Biochemist: One valine on a target helix touches five residues of this 66-residue minibinder. The target is a DUF4176 domain-containing protein from Pseudoscardovia radai.

Target sequence: MSSDEQIILPLGSIVHVKGGTEEQRLMIVARGSLTEVDGTTGYFDYAAVSCPEGLVDASQMLFFNREDVKDVVFVGFRDAREQFFAEHYDQVVSATPYPKLHVTREDSHE

Starting binder: QSGYDAAFFRLFLPKKDREYLAKLAEAYRKGEKEYAEKEVRKFFIEKQGDENGEILFQFYKMAFLQ

This is the structural model for those sequences.
């Protein structure tokens, strides 16, 4: 439960992800996002868009979890409401019936 | 109702429940603030229990009952 704890990042945070290049900067725009991967409906901690391109097309959003973050380039805005969300995120999402999905880093062309 | 329809709440709420809550949020914006807030809180308490329901209610209030 607590060994991999990372406080969920605020909206607007900019990160690099494991397996990405240093030029690929992702801005977090949603958290606890329900999606479908290979017929399985589940959630990721983060949905992000590329910087500086922004939201070009919803199909170009990237989904990943806290463990997939390599480093944080910029920590987003924190007010009392954001802090309340972050403090209770883990408790609340643990009650969802949906499974947590995980990034798979593989060459699907092989 | 804002640009992102709070994708987070899809973790807990089927479409019919999200639509019900959206009607309460609209009632809130039209001036029935105490009624709408009370009904939204009741909804989350019934669905998720006292502790988690209250937290989800606060999340919903911060996003939609402003």
């Amino acid at each position: 439960m607590s060994s991999d704890e990372q406080i969920i990042l605020p909206l607007g945070s900019i990160v690099h992800v494991k397996g990405g290049t240093e030029e690929q900067r992702l801005m977090i725009v949603a958290r606890g996002s329900l999606t479908e991967v290979d017929g399985t409906t589940g959630y990721f901690d983060y949905a992000a868009v590329s910087c500086p391109e922004g939201l070009v097309d919803a199909s170009q959003m990237l989904f990943f979890n806290r463990e997939d973050v390599k480093d944080v380039v910029f920590v987003g805005f924190r007010d009392a409401r954001e802090q309340f969300f972050a403090e209770h995120y883990d408790q609340v999402v643990s009650a969802t019936p949906y499974p947590k999905l995980h990034v798979t880093r593989e060459d699907s062309h092989e | 109702q804002s640009g992102y329809d709070a994708a987070f709440f899809r973790l807990f709420l089927p479409k019919k429940d999200r639509e019900y809550l959206a009607k309460l949020a609209e009632a809130y914006r039209k001036g029935e603030k105490e009624y709408a807030e009370k009904e939204v809180r009741k909804f989350f308490i019934e669905k998720q229990g006292d502790e988690n329901g209250e937290i989800l209610f606060q999340f919903y209030k911060m996003a939609f009952l402003q």

Structural biologist: That is the target's V92, which meets binder helices 1 and 4. All structures and outcomes here come from computational predictions of the interface, not from measurements. Each design is compared with the baseline, the best one so far.

Biochemist: The first design combines L11A and Q48R. Binder L11 packs against target G32, L34 and Y43, with a backbone hydrogen bond to T96, while Q48 grazes target A95. What happens?

Structural biologist: A large predicted loss, with no reliable binding pose. Alanine may leave a hydrophobic gap, but the two mutations cannot be separated.

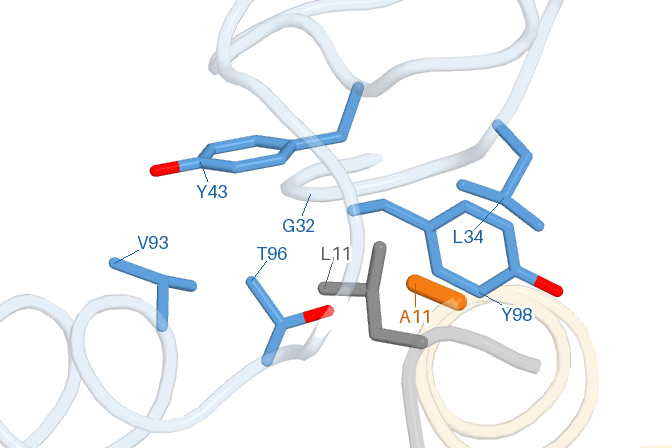
L11A near target G32, L34, Y43 and T96, with the old side chain gray, the new one orange and target residues blue. Here and below, any dashes link polar atoms that lie close in one sampled model; the text counts only contacts that most of the models share.

Biochemist: And L11A with F59M? Binder F59 lies against target F84, F85, H88 and V92.

Structural biologist: The calculation strongly disfavors it, and the pose is again uncertain. Suspicion falls on the shared L11A, though it never appears alone.

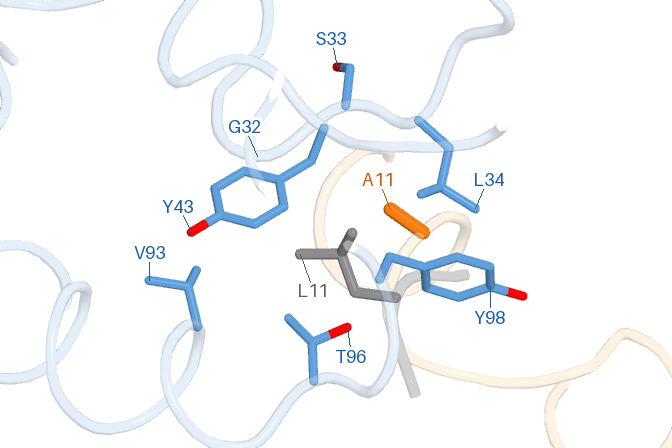
L11A beside target G32, S33, L34 and Y43.

Biochemist: What about F8Q? That binder ring contacts target G32, F85, Y89, V92 and V93.

Structural biologist: It is predicted to be very harmful. No clear pose emerges, probably because a polar amide suits this aromatic and aliphatic pocket poorly.

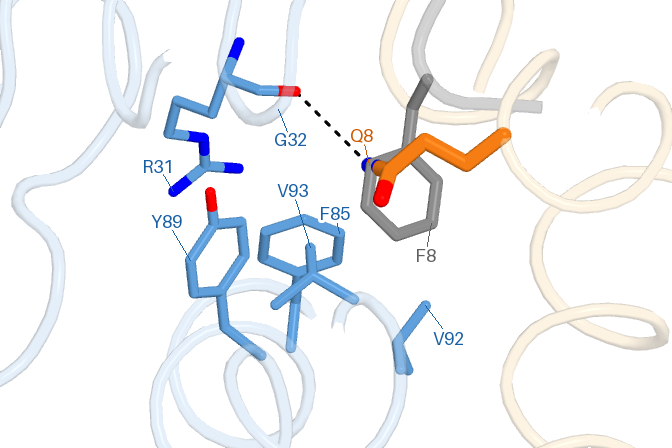
F8Q among target F85, Y89, V92 and V93.

Biochemist: R10Y replaces a binder arginine resting on target L34.

Structural biologist: That brings a large predicted loss and leaves the binder's placement uncertain. One contact does not explain so much.

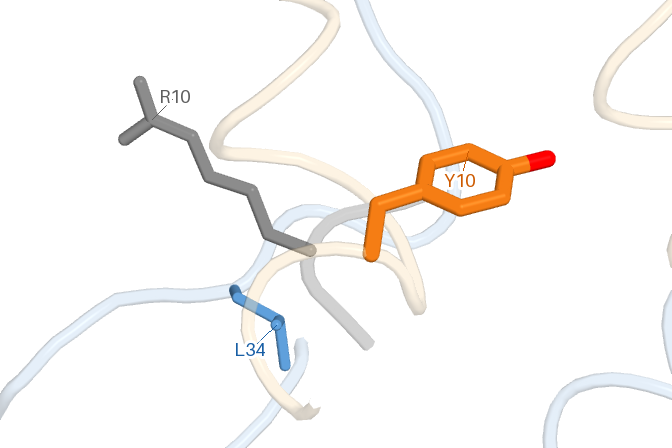
R10Y next to target L34.

Biochemist: Next come F12K and E51Q. Binder F12 touches target V92, A95 and T96, and E51 hydrogen-bonds to target Q91.

Structural biologist: The pair is heavily disfavored, without a dependable pose. A charge on that nonpolar patch could be costly, but E51Q may contribute.

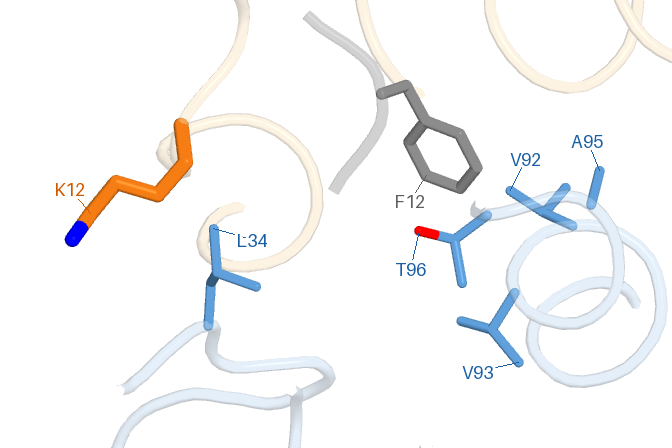
F12K laid onto the earlier pose, near target V92, A95 and T96.

Biochemist: And Q48Y, where the binder's glutamine just brushes target A95?

Structural biologist: A predicted gain, and it becomes the baseline. The tyrosine also only skims A95, so the contacts offer little explanation. Its ring may shelter the interface edge.

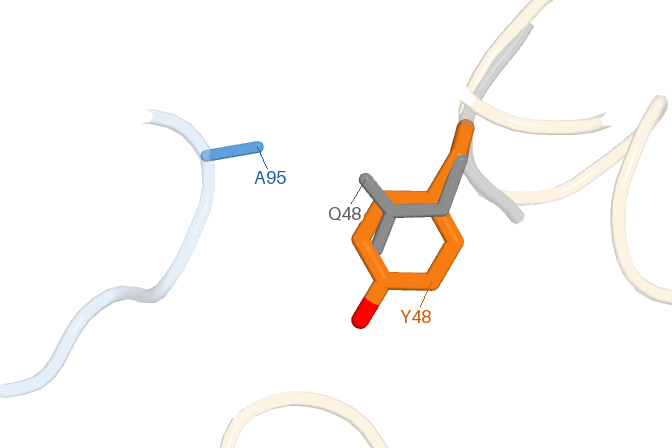
Q48Y beside target A95.

Biochemist: Binder Q58 leans on target F84. What does Q58L do?

Structural biologist: It is predicted to be harmless but no better, so it is not kept. Leucine also packs against F84, which apparently accepts either neighbor.

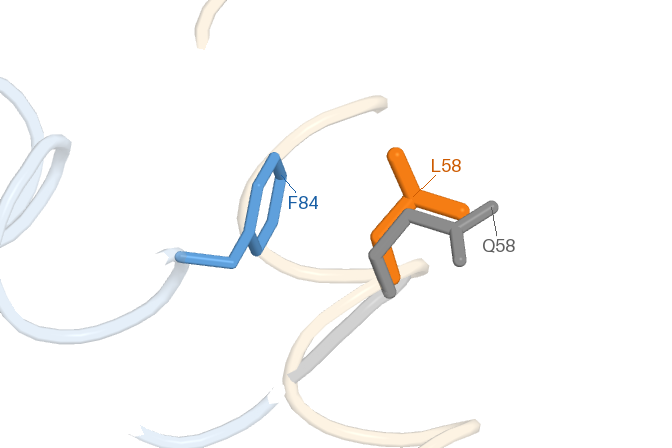
Q58L beside target F84.

Biochemist: How about F8I? In this baseline, the binder's ring meets target F85, Y89, V92 and V93.

Structural biologist: The predicted loss is large. Isoleucine keeps F85 and Y89 but loses both valines. Hydrophobicity alone seems insufficient without the ring's size and shape.

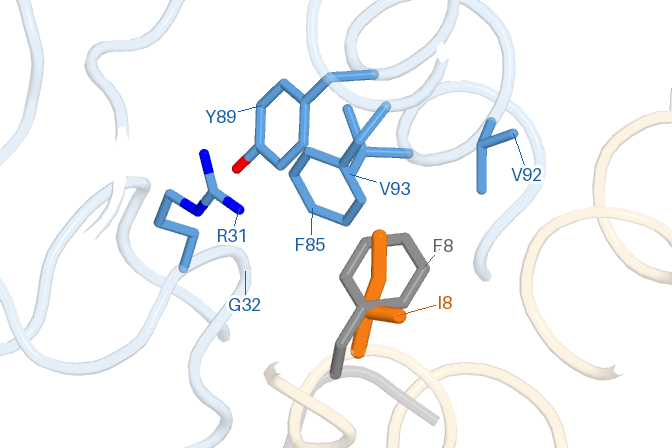
F8I among target F85, Y89, V92 and V93.

Biochemist: R10M puts methionine where the binder's arginine meets target L34.

Structural biologist: The calculation strongly disfavors it and finds no convincing pose. As with tyrosine, a more hydrophobic partner for L34 does not help, for reasons that remain unclear.

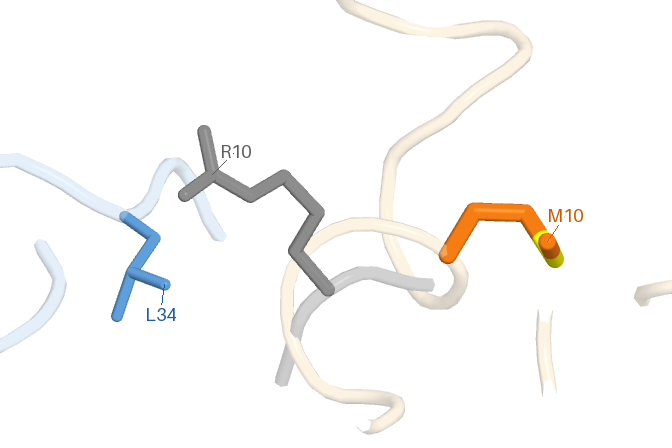
R10M laid onto the earlier pose, near target L34.

Biochemist: What of R10V with M62R? Besides R10's contact with L34, binder M62 packs against target R81 and F84, and its backbone hydrogen-bonds to R81.

Structural biologist: Together they are predicted to be very harmful. The binder sits differently, and neither new residue holds a lasting contact. Arginine might repel R81, but either mutation could be responsible.

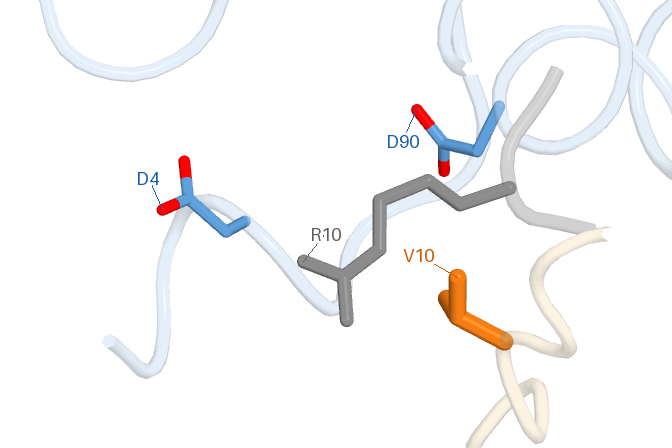
R10V with the old binder overlaid and target D4 and D90 drawn.

Biochemist: L11M changes the binder leucine lying against target G32, L34 and Y43.

Structural biologist: The prediction is essentially unchanged, and leucine stays. Methionine preserves those contacts and the backbone bond to T96, and adds V93. Either sizable aliphatic side chain seems to fill this spot.

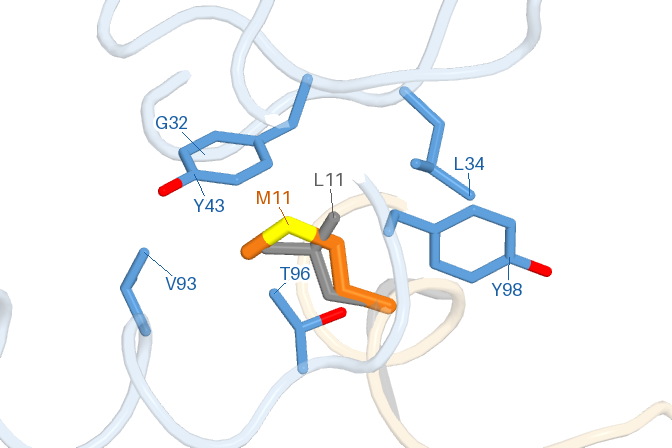
L11M near target G32, L34, Y43 and V93.

Biochemist: And F59M alone, replacing the binder ring against target F84, F85, H88 and V92?

Structural biologist: It is favored by the calculation and joins the baseline. Methionine keeps all four partners, although binder F12 loses target A95. A flexible chain may fit among those rings more comfortably. This also points to L11A as the problem in their earlier pairing.

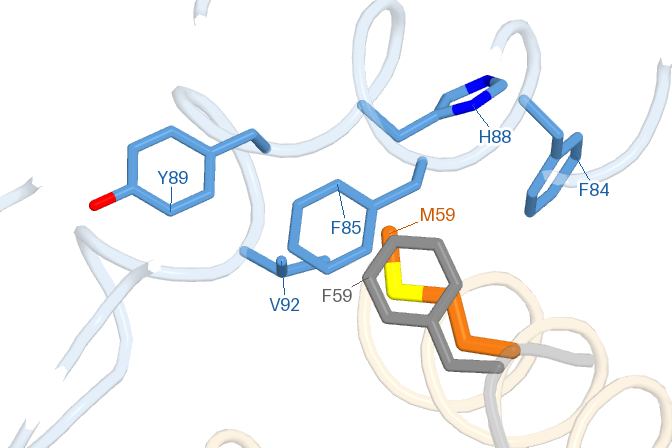
F59M among target F84, F85, H88 and V92.

Biochemist: Now Q58I with L65M. Binder Q58 touches target F84, while L65, in a loop, has no consistent target contact.

Structural biologist: The predicted effect is neutral, so neither is adopted. Isoleucine retains F84, M65 makes no regular contact, and binder I55 loses target Q91.

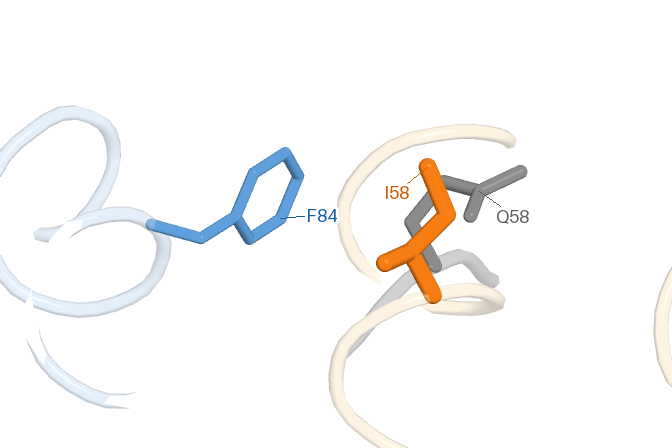
Q58I beside target F84.

Biochemist: Binder I55 nestles against target F84, H88, Q91 and V92. How does I55F fare?

Structural biologist: It gives a large predicted loss, with no trustworthy pose. The ring is probably too bulky for the space between the helices.

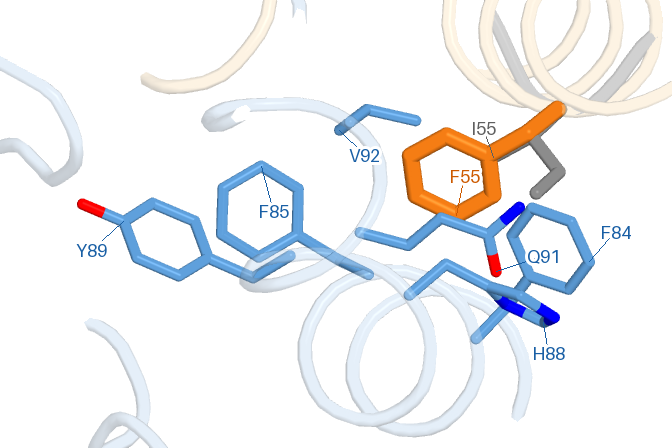
I55F laid onto the earlier pose, near target F84, H88, Q91 and V92.

Biochemist: Then F8N with M59L? Binder F8 contacts target F85, Y89, V92 and V93, and M59 contacts F84, F85, H88 and V92.

Structural biologist: Strongly disfavored, and the pose is unresolved. The other F8 replacements make asparagine the likely cause, so leucine at 59 cannot be judged.

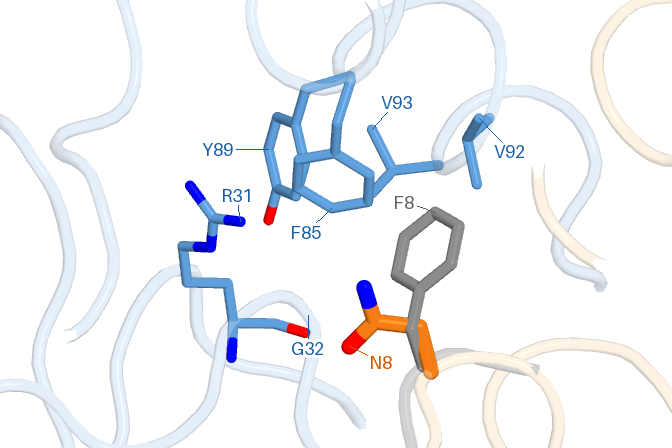
F8N among target F85, Y89, V92 and V93.

Biochemist: What about F43V with Q58I? The binder's F43, in helix 3, has no stable target contact, and Q58 rests on target F84.

Structural biologist: This design is predicted to be helpful, and both mutations enter the baseline. I58 packs against F84, while V43 still lacks a target partner. Since Q58I with L65M is neutral, F43V might act through the binder's own packing, but neither mutation is isolated.

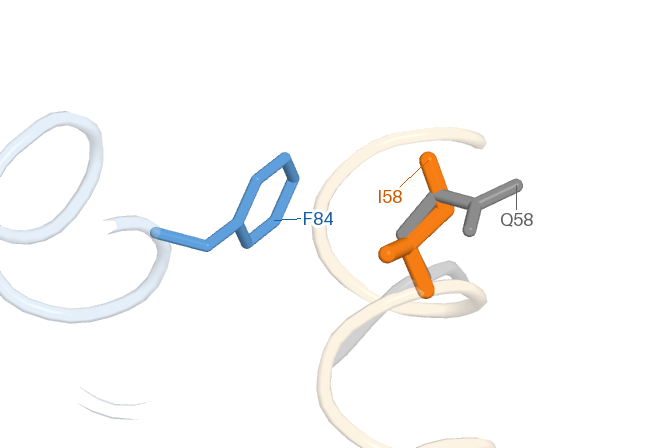
Q58I against target F84.

Biochemist: L56A shortens a binder leucine that touches only target V92.

Structural biologist: The calculation shows a large loss. Alanine no longer reaches V92. Binder L11 and M62 lose their backbone bonds to T96 and R81, and F12 loses V93, although L11 gains packing against T96 and Y98. L56 may brace the whole arrangement.

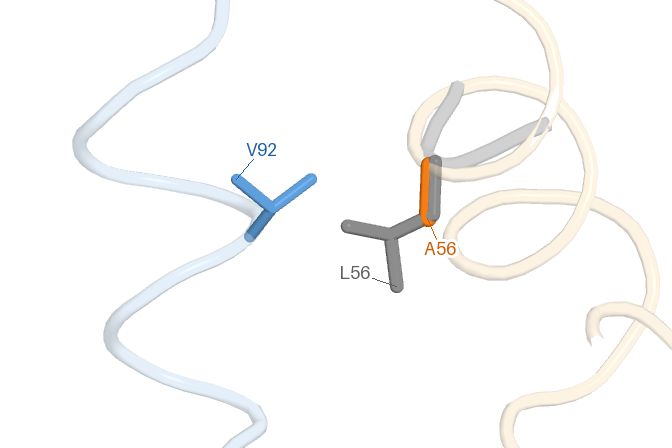
L56A beside target V92.

Biochemist: And R10E with Y48A? Binder R10 now only grazes target L34 and Y98, while Y48 packs against A95.

Structural biologist: A predicted loss, so the baseline stands. E10 grazes the same residues, and A48 hardly reaches A95, which binder F12 and N52 now contact. Losing the tyrosine's cover may matter, but so may the charge reversal.

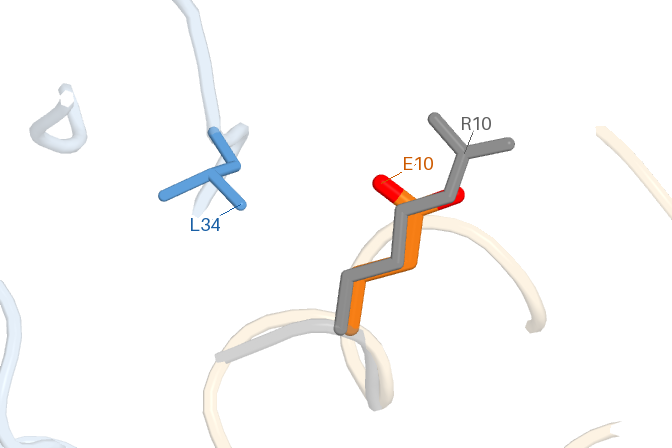
R10E next to target L34.

Biochemist: Which design is best overall?

Structural biologist: The one carrying F43V, Q48Y, Q58I and F59M. Its modelled interface is confident, and the calculation favors it far above the start.

Final binder: QSGYDAAFFRLFLPKKDREYLAKLAEAYRKGEKEYAEKEVRKVFIEKYGDENGEILFIMYKMAFLQ

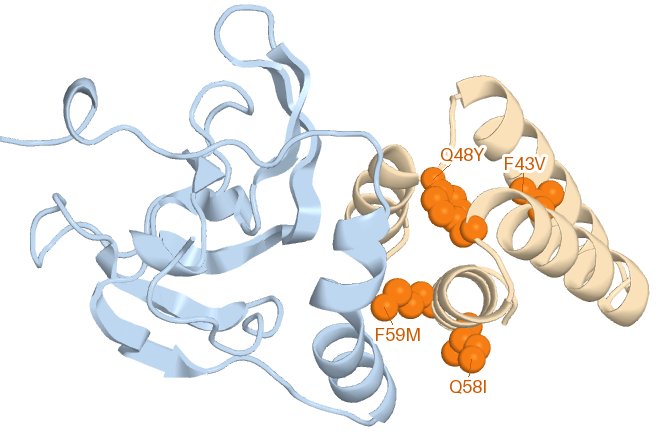
The final complex, with the target pale blue, the binder pale orange and side chains that differ from the start as orange spheres.

Biochemist: So what does this target want from a binder?

Structural biologist: The predictions favor close hydrophobic packing around target V92. On binder helix 1, that means phenylalanine at 8 against F85, Y89, V92 and V93, and leucine or methionine at 11 over G32, L34 and Y43. F12 adds cover for V92, V93 and T96.

On helix 4, they favor isoleucine at 55, leucine at 56 and methionine at 59, all touching V92. At the edges, tyrosine at 48 covers A95, while position 58 tolerates glutamine, leucine or isoleucine against F84. Binder E51 and N52 hydrogen-bond to Q91, and M62's backbone to R81, though their individual value is unknown.

The predictions argue against smaller or polar residues at 8, a ring at 55, alanine at 56 and probably alanine at 11. New positive charges at 12 and 62 are suspect, but appear only in pairs. They also favor keeping R10, whose sparse contacts leave its role unexplained.